The binder covers a largely helical surface on a transposase from Bacillota. One part is rich in charged side chains, with a few nonpolar ones among them; the other is a helical stretch where leucines lie between polar residues.

The target sequence: MSKRIFTEKEIKLLSANNYVKSVSSKGITYTEEFKHIFIAENENGKQPREIFEECGFDIDIIGMDRVRGSGKRWRANYRQNGVSGLRDTRKGNSGRPSERELSIEEKYVRLEAQNNLLRAENELLKKIRLAGKRMKKK

The starting design, an 86-residue helical minibinder: SDAEDAEFDRFIDRAEDRLDDLEYRLDEDPGDEEVRAALFDLSEQLLAFQDRAMRRFKAGKNPEQAEKDFPALAMLNRWANYALAQ

The two are predicted to dock like this:
Amino acid sequence: MSKRIFTEKEIKLLSANNYVKSVSSKGITYTEEFKHIFIAENENGKQPREIFEECGFDIDIIGMDRVRGSGKRWRANYRQNGVSGLRDTRKGNSGRPSERELSIEEKYVRLEAQNNLLRAENELLKKIRLAGKRMKKK
Amino acid sequence: SDAEDAEFDRFIDRAEDRLDDLEYRLDEDPGDEEVRAALFDLSEQLLAFQDRAMRRFKAGKNPEQAEKDFPALAMLNRWANYALAQ
């Protein structure tokens, strides 16, 4: 048993969140709006915990196992179905027009730049860790 | 190829599970150097797979799969770096 069952009090608290479509003792169904927010913010570098907290969820109630499991499913669906898999759920709440769609090559150039930044950050973290070890030995 | 696509799918799935485990263990013991070393090793593997994905795309091999793999690998790498920075 890897996921907790919600009490009646917890169900009431979760049901009050506008990003919850329905909730039972065993699970939460989120609005499609929240799933879109999650993907957009996660692609912008926010972690799943931060996204859920900013949208009014209490992680102590939901549990990180559910947060990660939901994120995994939504990322897999987005990965397989792209923006079109998410787009149909947003028709009822139109805002500013989307930016023009990037070509596949433009998308990979952006991702390559992000990857270079990730590599540089990782190298920095390695240097900080090594410097910390040398200071401790002194 | 189909075998290489399956390799990427398996790696991505395993890396998500591994990150979840390593982050949990760091939450319990932030000073666990074995866990931190494992996170750095996983980050190196993620970077290697990202480089492979880019090479496959540039060679014109299965661009649809690469379009799906690269964002997933980048997100996992951001996750690993986030955990290491904590």

All structures and effects on binding described here are computed, and none has been measured. Each step is compared with the current lead, the best design up to that point.

The first step, R78H in binder helix 3, is predicted to impair binding. The arginine rests against target L118, whereas the histidine variant cannot be placed reliably on the target, so its contacts are unknown. Arginine stays.

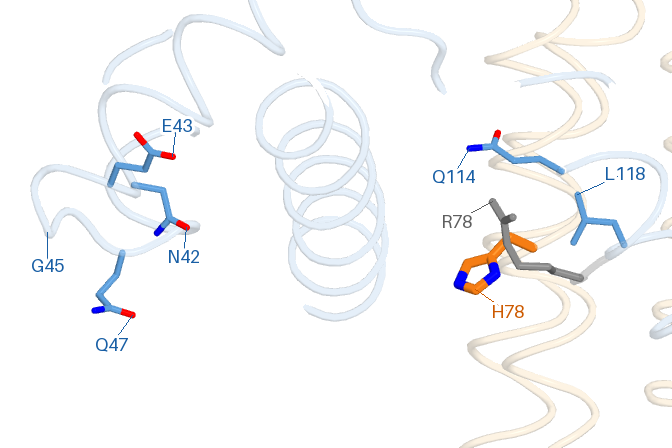
R78H near target E43, Q114 and L118, with the old side chain gray, the new one orange and target residues blue. These views use one predicted model apiece and draw its polar contacts as dashes; only those that persist from model to model count as bonds in the text.

I12Q+F40Y comes out behind in the prediction and is dropped. In the current lead, I12 touches target R79, and F40 lies across target L125, K126 and R129. The variant has no dependable pose, and either substitution could be responsible.

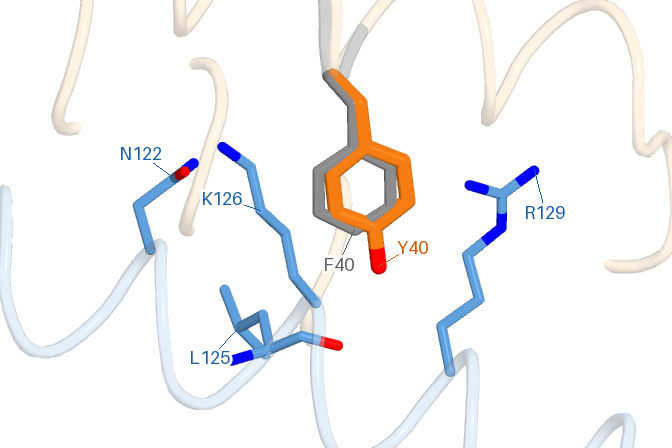
F40Y overlaid on the earlier design's pose, beside target L125, K126 and R129.

N77Q, in helix 3, is predicted to be beneficial. Asparagine only grazes target L118, while glutamine, one methylene longer, settles against it. The extra reach probably helps, though other contacts change too: binder E23 loses its salt bridge to target R68, binder Q50 loses its hydrogen bond to target N115, and binder E44 is no longer close to the like-charged target E123. This variant becomes the current lead.

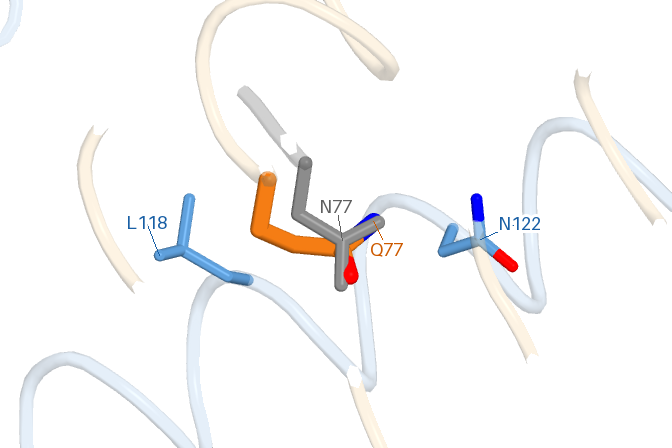
N77Q with target L118 and N122.

The prediction for M75Y, also in helix 3, is neutral. Tyrosine keeps methionine's contact with target R75, hydrogen-bonds to it and reaches target N42, but binder W79 loses its own contact with R75. Gains and losses may cancel, and methionine is retained.

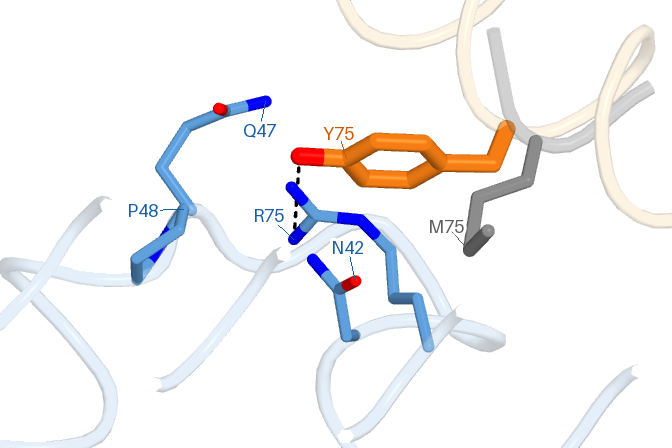
M75Y among target N42, Q47, P48 and R75.

E44N, in helix 2, leaves predicted binding about the same and is not adopted. A salt bridge to target K126 becomes a hydrogen bond, suggesting that an uncharged polar partner serves this lysine about equally well.

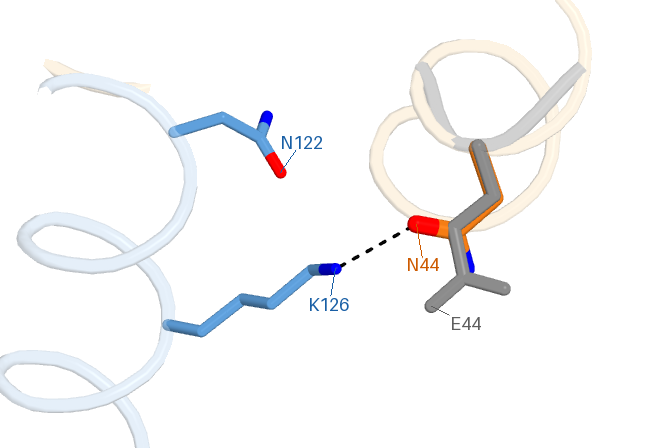
E44N near target N122 and K126, with the old binder overlaid on the new pose.

D20F, in helix 1, is predicted to improve binding. Aspartate forms a salt bridge with target R68; phenylalanine instead nestles against target P48, M64, V67 and R68. Covering this largely nonpolar patch with an aromatic ring appears to be worth more than the charge pair. The current lead now carries D20F+N77Q.

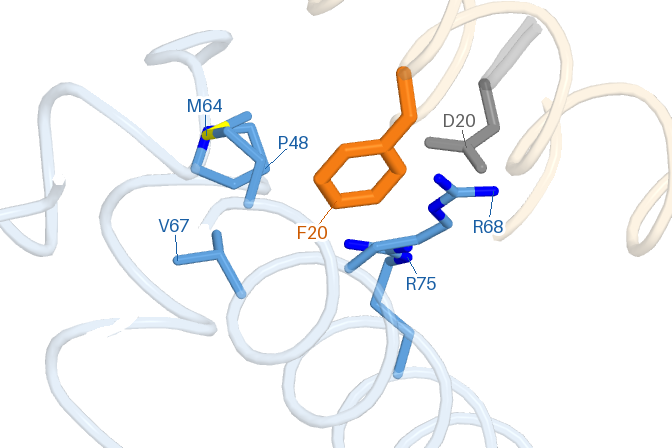
D20F with target P48, M64, V67 and R68.

E16N+S43Y comes out far behind in the prediction and is discarded. Binder E16 had a salt bridge to target R75, and binder S43 a hydrogen bond to target N122; the variant yields no trustworthy complex. Lost charge or crowding by the tyrosine could be the cause, but this step cannot separate them.

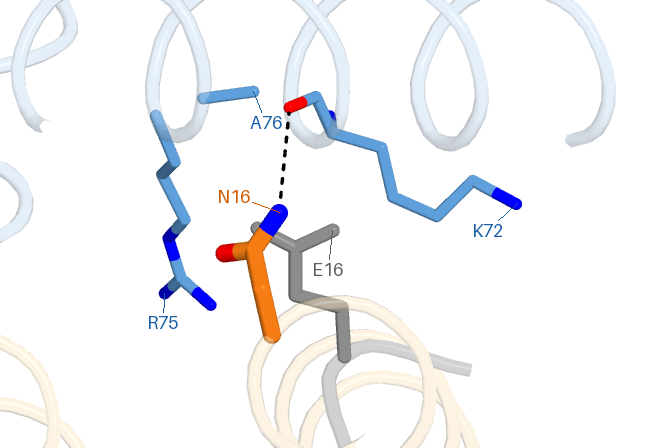
E16N beside target K72, R75 and A76.

R78Y is predicted to be strongly deleterious. In the current lead, the arginine hydrogen-bonds to the backbone of target E43 as well as touching target L118. A rigid ring may be unable to copy that arrangement, although the variant's pose is too uncertain to tell. The substitution is rejected.

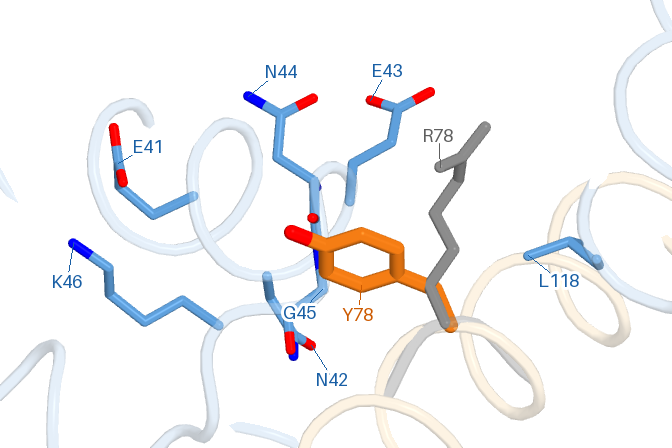
R78Y overlaid on the earlier design's pose, near target E43, G45 and L118.

R78S is predicted to impair binding, so arginine again remains. Serine touches target Q80 in place of target E43 and L118, and contacts along binder helix 2 rearrange. It is probably too short to span the gap that arginine crosses.

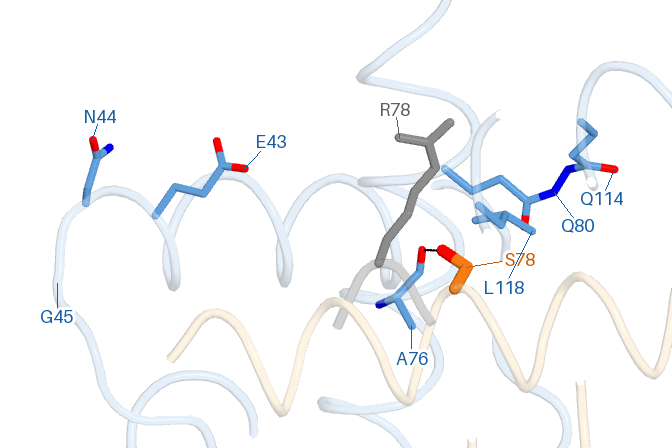
R78S with target E43, Q80 and L118.

With F20M, the design falls behind in the prediction. Methionine still meets target P48 and R68 but gives up M64 and V67. A flexible hydrophobic chain seems to cover this patch less fully than a broad ring, and phenylalanine is kept.

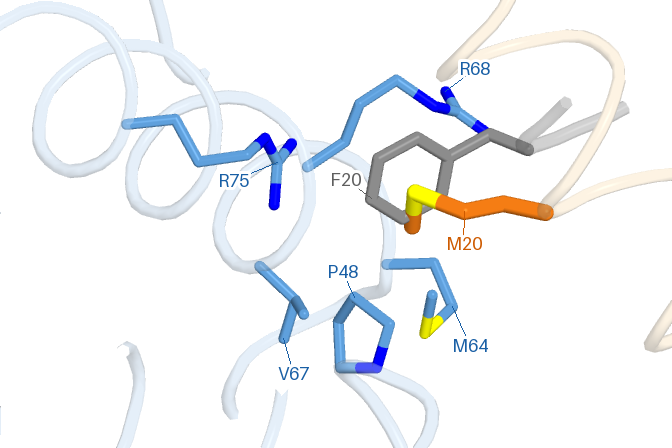
F20M among target P48, M64, V67 and R68.

E23Q+A83V is predicted to be deleterious and is set aside. In helix 1, glutamine keeps glutamate's contact with target Q47 and adds a hydrogen bond. In helix 3, alanine had brushed the same residue, while valine has no consistent target contact. Binder F20 also loses touch with target V67, which may matter, but neither substitution can be blamed individually.

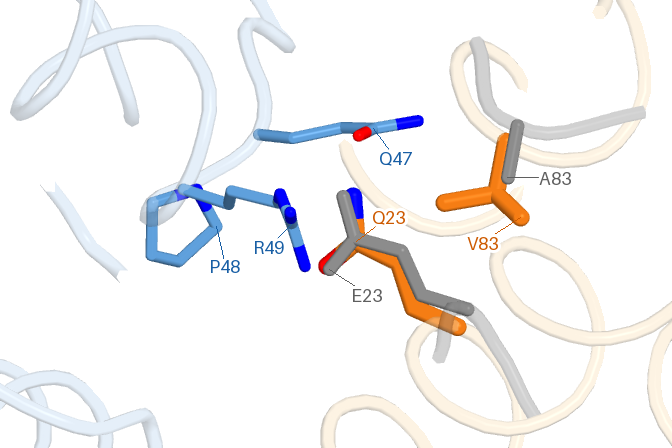
E23Q+A83V near target Q47, P48 and R49.

E23L comes out behind the current lead in the prediction and is not kept. Like glutamate, leucine lies against target Q47, and it adds a backbone hydrogen bond there. Meanwhile binder F20, a helical turn away, loses target M64, V67 and R68. The local gain plausibly costs too much at the neighboring position.

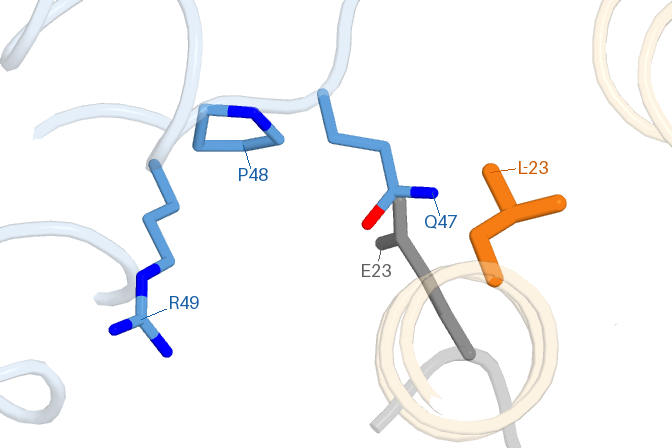
E23L with target Q47, P48 and R49.

E23T is predicted to improve binding greatly and joins the current lead. Threonine touches target Q47 just as glutamate does, so the contacts do not explain the gain. Removing the charge seems insufficient, since leucine and glutamine remove it too. One possibility is that compact threonine fits here without disturbing binder F20.

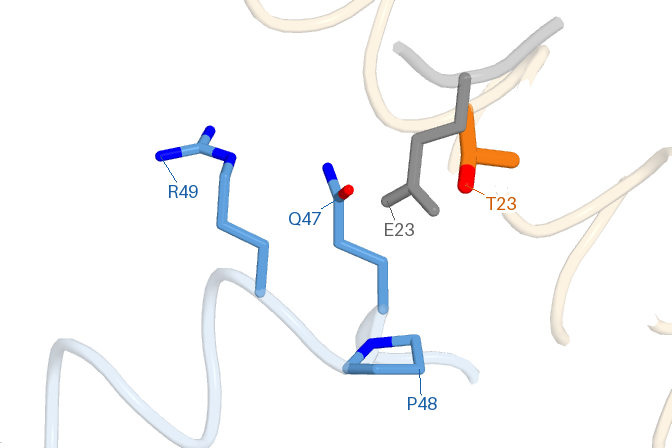
E23T beside target Q47, P48 and R49.

R78F is predicted to impair binding severely and is discarded. The arginine now holds target E43 through both a salt bridge and a hydrogen bond to its backbone. Phenylalanine can make neither and leans on target L118 instead. The binder shifts, and its D13, E16 and D17 lose their salt bridges to target K72, R75 and R68, respectively. This suggests that binder R78 helps position the whole interface.

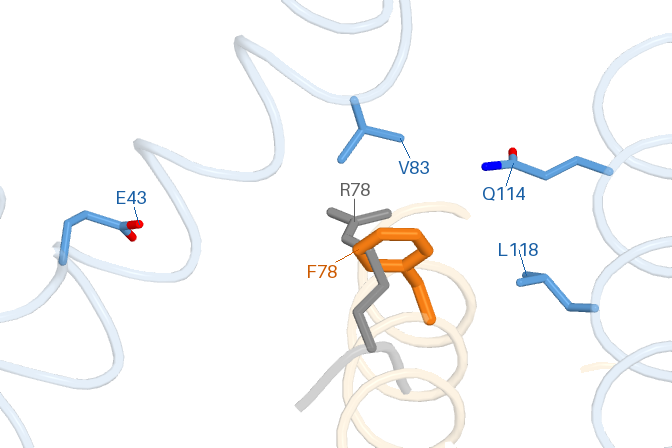
R78F with target E43, Q114 and L118.

Y24V, in helix 1, comes out about level in the prediction. Tyrosine lies against target R49 and M64, which the smaller valine scarcely reaches. That packing apparently adds little, or is offset by new contacts from binder E67 and R78. The current lead keeps tyrosine.

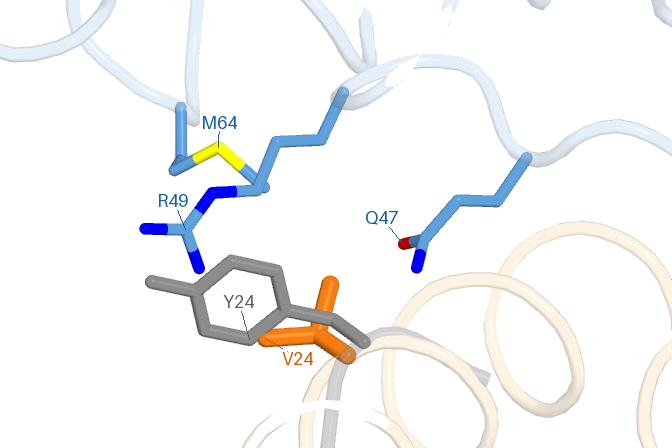
Y24V near target Q47, R49 and M64.

F57V+P71I is predicted to be beneficial, and both substitutions are carried forward. In helix 2, F57 touches target I104, K107, Y108 and L111, of which valine retains only L111. In helix 3, proline has no lasting target contact, and isoleucine just skims target Y78. Elsewhere, binder E67 gains packing against target K107 and L111, and binder K68 against target R79. A smaller residue 57 might let neighbors approach, or replacing proline might steady the helix; the credit cannot be divided.

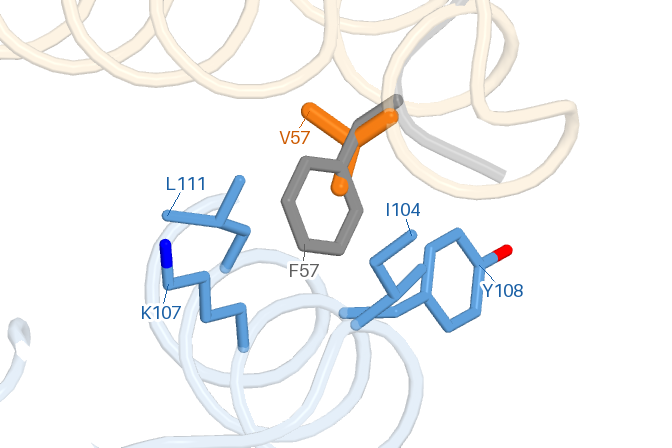
F57V among target I104, K107, Y108 and L111.

The best design overall carries D20F+E23T+F57V+P71I+N77Q. It comes out far ahead of the start in the prediction, with a confidently modelled interface.

Its sequence: SDAEDAEFDRFIDRAEDRLFDLTYRLDEDPGDEEVRAALFDLSEQLLAFQDRAMRRVKAGKNPEQAEKDFIALAMLQRWANYALAQ

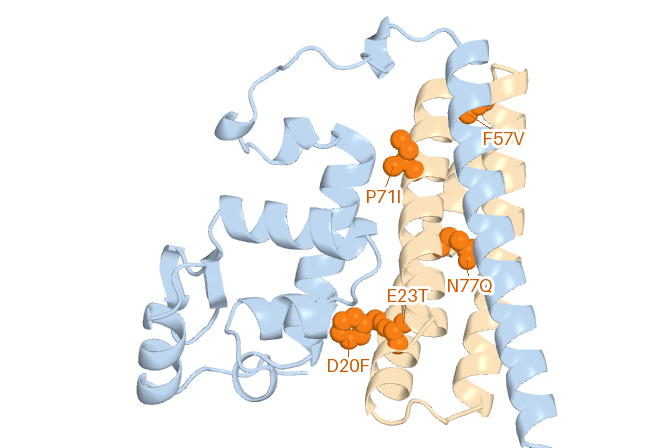
The final complex, with the target pale blue, the binder pale orange and side chains that differ from the start as orange spheres.

Against this target, the predictions favor an acidic face on binder helix 1, where D9, D13, E16 and D17 meet the target's basic R68, K72, R75 and R79. Beside it, they favor phenylalanine at binder position 20 to cover target P48, M64 and V67, and threonine at 23. Along helix 2, the nonpolar F40, L47 and M54 lie against the target's leucine-bearing stretch, supported by polar contacts such as binder D51 with target R119. In helix 3, the preferences are glutamine at 77 to reach target L118 and arginine at 78 to engage target E43. Valine at 57 and isoleucine at 71 are supported only as a pair, while positions 24, 44 and 75 tolerate the alternatives tried.

The predictions argue against replacing binder R78 with a ring or with serine, against changes that loosen the packing of binder F20, and against the combinations I12Q+F40Y and E16N+S43Y. They favor additions that leave binder F20 and R78 seated on the target.